# Editing a nanobody against a pyrimidine 5-nucleotidase

The target is pyrimidine 5-nucleotidase from Nosema bombycis.

Target sequence: MKNVNILIILKLVLLTQVKPIQRPMYVPMIENIYPEAFIENKSYSYDKVLIFDIDHTLYKFSDQLHEAEREGHKRVIEKYKNCNPESLYLDGFPIDFDKCYSTFNITPLEYELLEKVDYAKYIQRASSKLINYLSNCKYKKCCFTNGLKWRAQPILQKLEIEEYFDCVIVTSDEGEAPIKKPEEKAYDFVEGLLDVKPGQIYFFDDMLDNIVGAWERGWNGFLVGKEEDLVDLVIRSGLN

Starting nanobody, numbered sequentially like the target: EVQLVESGGGLVQAGGSLRLSCVASGIKSPIHVMAWYRQPPGNERDWVATIESEETAYADSVKGRFTVSRDNAKNTLYLQMNSLEPEDTATYYCWDQYNFIWGQGTLVTVSS

Backbone model:
Amino acid sequence: MKNVNILIILKLVLLTQVKPIQRPMYVPMIENIYPEAFIENKSYSYDKVLIFDIDHTLYKFSDQLHEAEREGHKRVIEKYKNCNPESLYLDGFPIDFDKCYSTFNITPLEYELLEKVDYAKYIQRASSKLINYLSNCKYKKCCFTNGLKWRAQPILQKLEIEEYFDCVIVTSDEGEAPIKKPEEKAYDFVEGLLDVKPGQIYFFDDMLDNIVGAWERGWNGFLVGKEEDLVDLVIRSGLN
Amino acid sequence: EVQLVESGGGLVQAGGSLRLSCVASGIKSPIHVMAWYRQPPGNERDWVATIESEETAYADSVKGRFTVSRDNAKNTLYLQMNSLEPEDTATYYCWDQYNFIWGQGTLVTVSS
Repeated sequence: MKNVNILIILKLVLLTQVKPIQRPMYVPMIENIYPEAFIENKSYSYDKVLIFDIDHTLYKFSDQLHEAEREGHKRVIEKYKNCNPESLYLDGFPIDFDKCYSTFNITPLEYELLEKVDYAKYIQRASSKLINYLSNCKYKKCCFTNGLKWRAQPILQKLEIEEYFDCVIVTSDEGEAPIKKPEEKAYDFVEGLLDVKPGQIYFFDDMLDNIVGAWERGWNGFLVGKEEDLVDLVIRSGLN
Repeated sequence: EVQLVESGGGLVQAGGSLRLSCVASGIKSPIHVMAWYRQPPGNERDWVATIESEETAYADSVKGRFTVSRDNAKNTLYLQMNSLEPEDTATYYCWDQYNFIWGQGTLVTVSS
């Protein structure tokens, strides 16, 4: 039996002792249901809150991921071919996910599991510029995505930026009509969760409809273009 | 230096029309996202309309009455305002996302 040097093990434990980071908390958008921890901290006042979409905002569009997603939807179409699914899709992508869930009688999570897409396979580490900004940024930071936790978490982990967010607001993996952008209830949820005024919110998203929803509520919304560097945009908005 | 200069404001009776212009000068790159905002007296600045490439979007309060457009050859953004109502009284501002700048504003007063 090999003797292990306890002092070496204790030094290794101390050197590798990483405080458990409970950031981010993944928070599904469920009407009027907020995590206990957030409810207890709602009296906490924020100066400004940065809110980021994930897809095509924290990373850029990828043809490879897009094709993998199309192939995933083909697997769902094949699974439910007896439900006459063709009218629910355009060019291999769902026109309306809620219609898919109700027609197939499945949850959002069940749909995502049938796609069998390994999102992280197509994601690269975030740029050093983005990582440096997020790691040094003094403002509260959240993600606000129409994706499920099943999608969002592996993407954020592969980007190596998950730890910099205070929360990740995701769509629910249950039900047939989950709350999502640009529905008014999605923005209601964010405001209720964070207990902040619209003017304190700085929201970055690549989809014009999502930004319009934010503008209508008095959020500081910024459309992230395909050619636009996210960090440059954030800094120009006064969030150094 | 990039500047945005609004013009075309004035006094108009309810039901009338005005066309606002925003001339951009000193532009270093193509204008991508531009918007009109308005600030009613004693209130915060409200979003009115946005143009991005060929897409337009409007606040619910102005849909069907206002039209945003631009002339890239003149680097000018327009806001055509029809069927004006007293609630449209405000200082109207042009905004450019890329350069993150505002114009000086042009006052529109709609009398009943």

All structures and binding outcomes here were estimated by computation, and none has been measured.

## CDR1 and CDR2

The first mutant, V33→L with E55→W, was expected to bind more tightly than the starting design, which had no reliable pose. Now L33 in CDR1 rested on the target's L223, while W55 in CDR2 covered L208 and L223. Leucines offer greasy surfaces that plausibly suit these larger, nonpolar side chains, though the credit could not be divided. Both edits were kept.

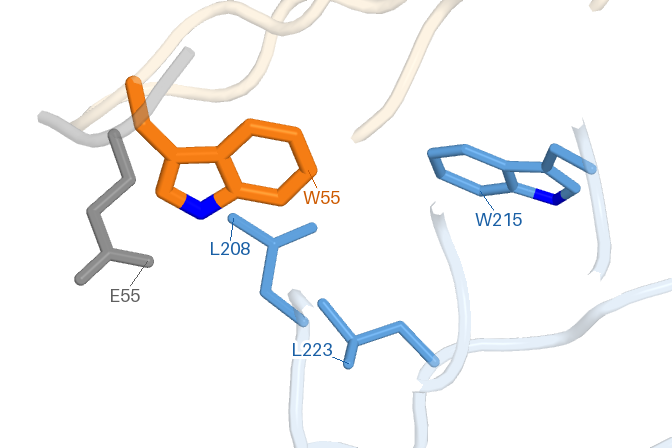
E55→W beside the target's L208, W215 and L223, with the old side chain in gray, the new one in orange and target residues in blue. The close-ups each come from a single predicted structure, whose polar contacts are dashed; the discussion ignores those that don't recur across predictions.

The model suggested that A57→V, in CDR2, raised affinity further. Alanine had only grazed the target's V212, whereas valine packed against both V212 and W215. That extra nonpolar contact apparently outweighed losses at the target's L223, which no longer met the binder's L33 or hydrogen bonded to its Q97. V57 was carried forward.

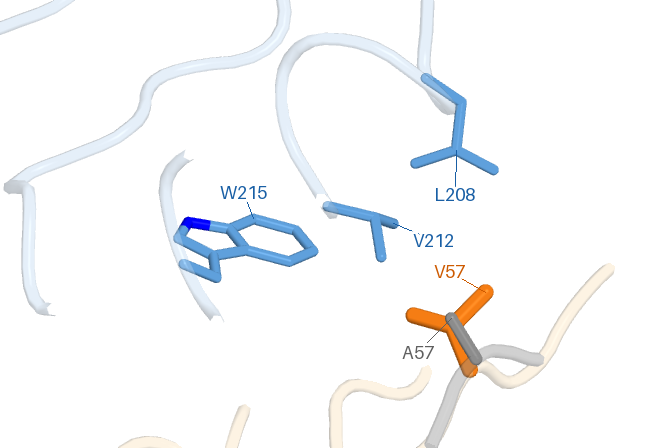
A57→V with the target's L208, V212 and W215.

Given W55→G and Y58→M in CDR2, the binder was predicted to bind about as well as before. Glycine gave up tryptophan's packing on the target's L208 and L223, and position 58 still just brushed E216. Other binder residues may have compensated: E52 reached L208, and L33 and Q97 regained their contacts with L223. Neither edit was adopted.

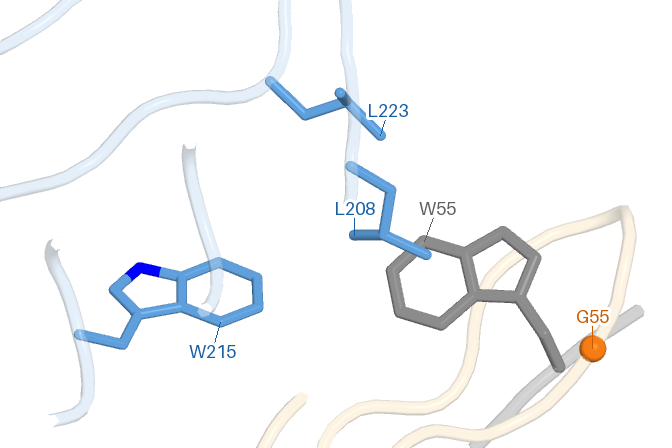
W55→G with the target's L208, W215 and L223.

## Across the three loops

The calculations placed A59→M with F100→Y far below the best design so far, with no reliable pose. A59 in CDR2 had been at the fringe of the target's E216, while F100 in CDR3 had lain against F222, R236 and S237. Both replacements added bulk, so crowding at either site was possible. Both were dropped.

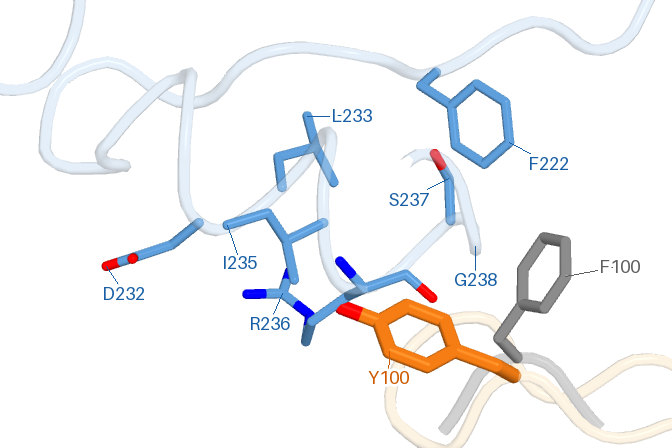
F100→Y laid onto the earlier pose, with nearby target residues including F222, R236 and S237.

The predicted affinity of the L33→F mutant came out far behind the best design so far. L33 had no steady target contact in that design, yet with phenylalanine the whole complex became uncertain. Lost contacts could not explain this, though a rigid ring may have needed more room than was available. Leucine stayed.

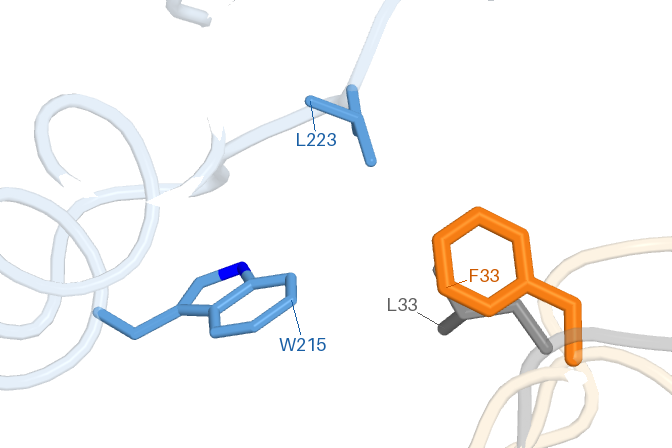
L33→F laid onto the earlier pose, near the target's W215 and L223.

In CDR3, Q97→N sharply reduced modelled binding. Glutamine had packed against the target's F222, and asparagine left no dependable pose. It carries the same amide on a side chain one carbon shorter, which suggested that reach mattered here. Q97 was retained.

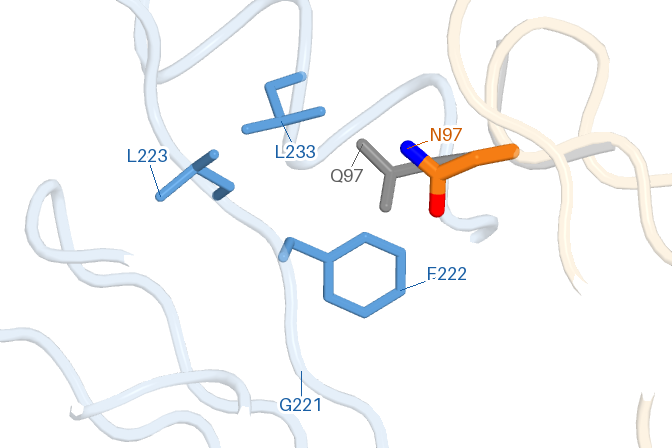
Q97→N laid onto the earlier pose, with the target's G221, F222, L223 and L233.

The mutant combining W55→L and V57→T was expected to bind far less tightly than the best design so far. The binder's W55 had covered the target's L208 and L223, and V57 had covered V212 and W215, but the mutant found no convincing placement. Since glycine had been tolerated at 55, suspicion fell on threonine's hydroxyl facing a nonpolar patch, although that edit was never tested alone. Both were discarded.

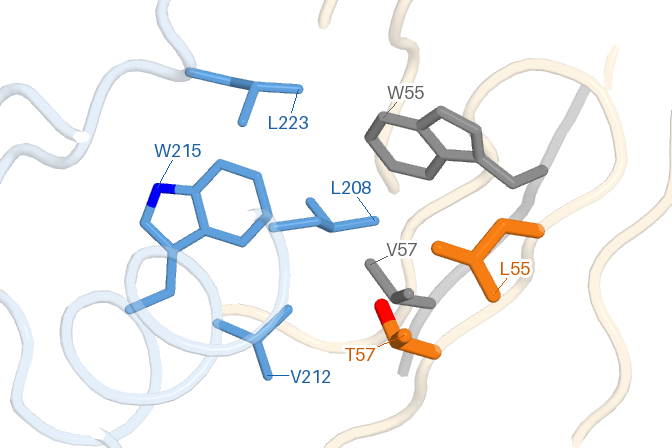
W55→L and V57→T with the target's L208, V212, W215 and L223.

According to the model, A59→V left affinity lower than before. Alanine's faint contact with the target's E216 disappeared, as did the hydrogen bond from the binder's D60 backbone to E216. L33 regaining L223 did not make up for it. A bulkier side chain may have shifted this stretch of backbone, which would also fit the earlier methionine mutant. Alanine remained.

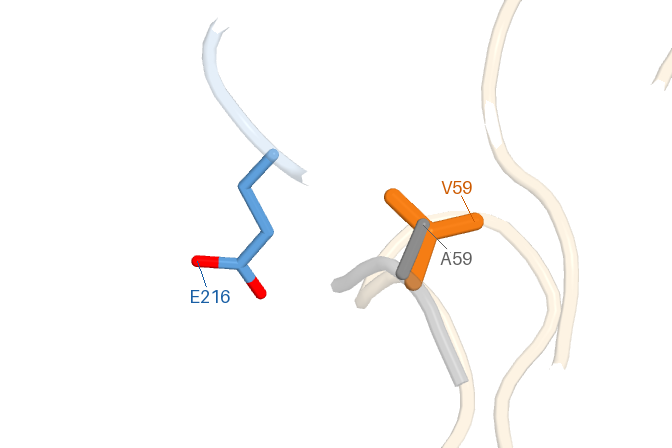
A59→V next to the target's E216.

With T50→Y and F100→W, the binder was predicted to bind much worse. T50 in CDR2 had sat against the target's W215, and F100 against F222, R236 and S237. Enlarging both left no trustworthy pose, perhaps because these occupied spots could not take bigger rings. Neither edit was kept.

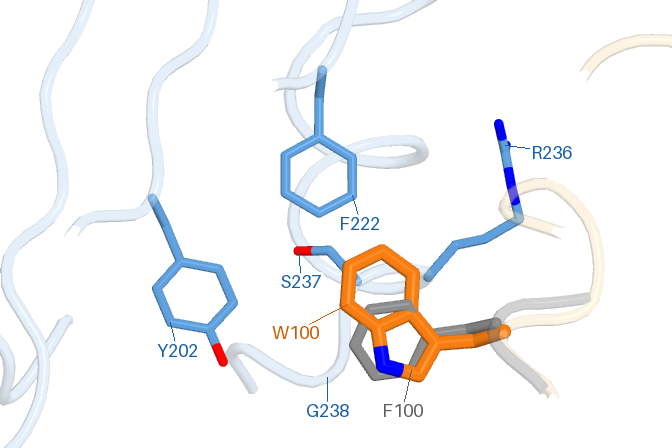
F100→W laid onto the earlier pose, with the target's Y202, F222, R236, S237 and G238.

## CDR3 and the target's C-terminal end

The calculations put Y98→F with F100→N far above the best design so far. Like tyrosine, F98 packed on the target's R236, and its backbone now hydrogen bonded to that residue too. N100 gave up phenylalanine's contact with R236, kept F222 and S237, and added a hydrogen bond to the backbone of S237. A small amide seemed well suited to this helix end, where backbone groups are often free to pair.

Elsewhere, the binder's L33 settled against the target's W215 and L223, and Q97 recovered its hydrogen bond to the L223 backbone. Both edits were carried forward.

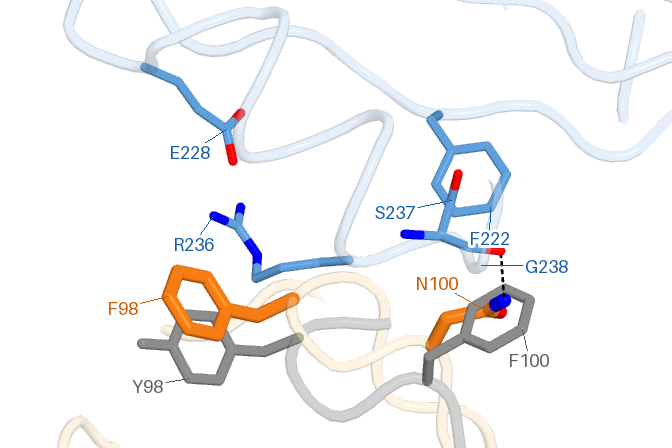
Y98→F and F100→N with the target's F222, E228, R236, S237 and G238.

The computed affinity of the reversal, F98→Y, came out about even with the best design so far. Either ring packed on the target's R236, and the backbone hydrogen bond persisted. The hydroxyl thus appeared to matter little, pointing to F100→N as the source of the preceding gain. F98 stayed.

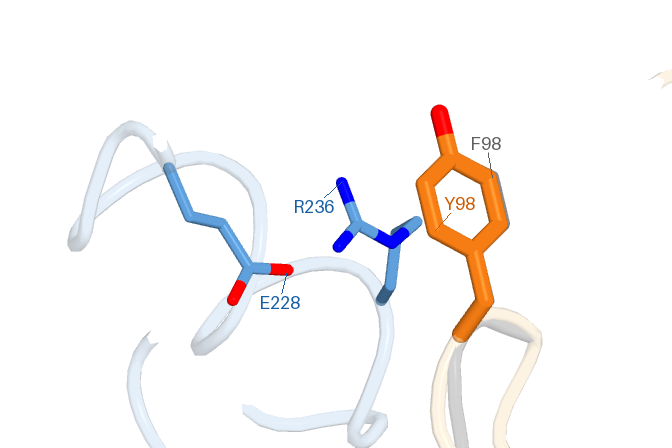
F98→Y with the target's E228 and R236.

## Around the central contacts

In CDR2, E52→Y with E54→D greatly reduced predicted binding. Neither glutamate had held a steady target contact, and D54 made none either. Y52 reached the target's L223, but the binder's W55 lost it, so the new ring may have displaced a neighbor. That exchange alone did not clearly explain so large a drop. Both edits were set aside.

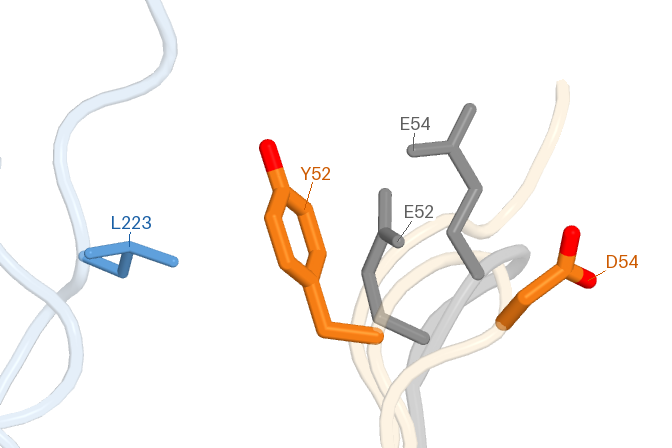
E52→Y and E54→D with the target's L223.

The N99→E mutant, in CDR3, was expected to bind about as well as the best design so far. Both side chains only skimmed the target's R236. Glutamate can pair with arginine, but no salt bridge appeared, and N99 was kept.

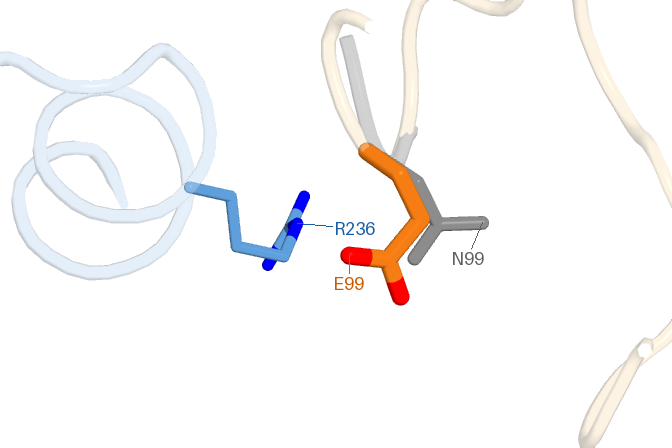
N99→E near the target's R236.

The model suggested that Q97→T with F98→D left affinity far lower. Threonine lost glutamine's packing on the target's F222 and its hydrogen bond to the L223 backbone, again consistent with a need for reach. D98 kept the backbone hydrogen bond to R236 but not the ring's packing. The binder's L33 also slipped off W215, and N100 off F222. Neither edit was taken up, and their shares of the loss were unknown.

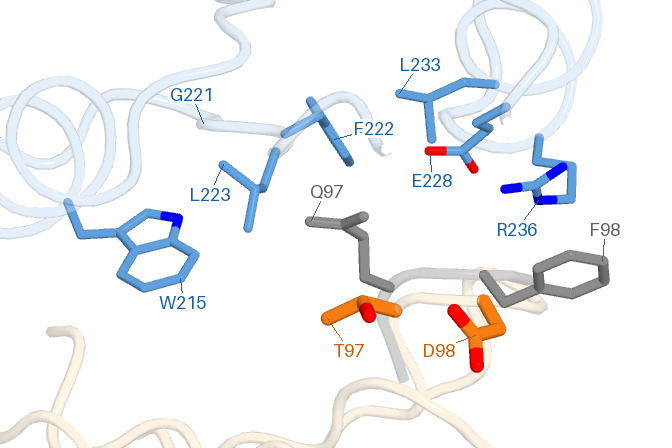
Q97→T and F98→D with nearby target residues including W215, F222, L223 and R236.

Given L33→I and F98→E, the binder was predicted to bind worse. Isoleucine, which branches closer to the backbone, held the target's L223 but missed W215. E98 kept the backbone hydrogen bond and traded ring packing for a salt bridge with R236, but it also sat near the target's negatively charged E228. Repulsion, lost packing or both may have outweighed the new ion pair, and the edits were dropped.

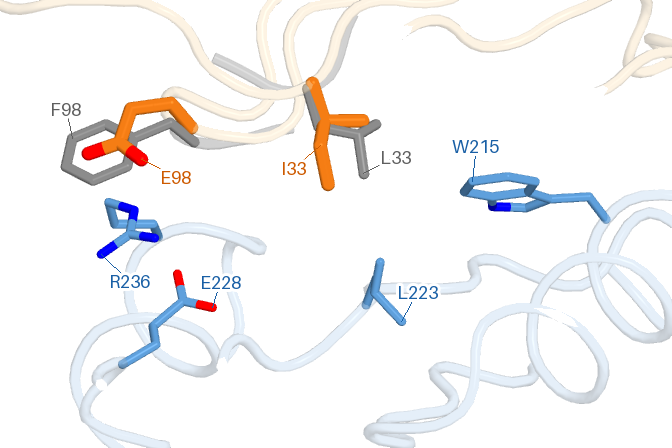
L33→I and F98→E with the target's W215, L223, E228 and R236.

## What this target wants

The best design overall carried V33→L, E55→W, A57→V, Y98→F and F100→N. It had a confidently modelled interface and was predicted to bind far better than the start.

Final sequence: EVQLVESGGGLVQAGGSLRLSCVASGIKSPIHLMAWYRQPPGNERDWVATIESEWTVYADSVKGRFTVSRDNAKNTLYLQMNSLEPEDTATYYCWDQFNNIWGQGTLVTVSS

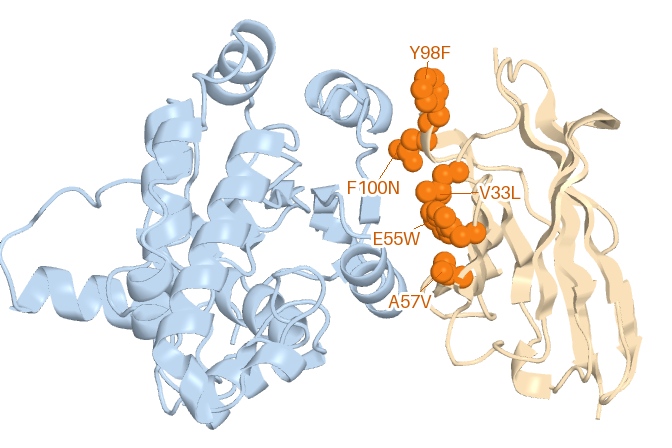
The final complex, with the target in pale blue, the binder in pale orange and side chains that differ from the start as orange spheres.

The predictions favored nonpolar cover for the target's L208, V212, W215 and L223. The binder supplied it through L33, V57 and W55, although W55 was dispensable in one mutant. Unedited framework W47 lay across the target's V212, W215 and E216, with the binder's compact T50 also on W215. A small A59 went with preserving the hydrogen bond from the D60 backbone to the target's E216.

In CDR3, where W95 packed on the target's F222, the predictions favored a full-length glutamine at 97 to reach F222 and the L223 backbone. They also favored either phenylalanine or tyrosine at 98 against R236, and especially asparagine at 100 to hydrogen bond with the S237 backbone.

The predictions argued against a ring at binder position 33, more bulk at 59 and shorter side chains at 97. On the weaker evidence of paired edits, they also disfavored larger rings at 100, tyrosine at 50 or 52, a polar residue at 57 and an acid at 98.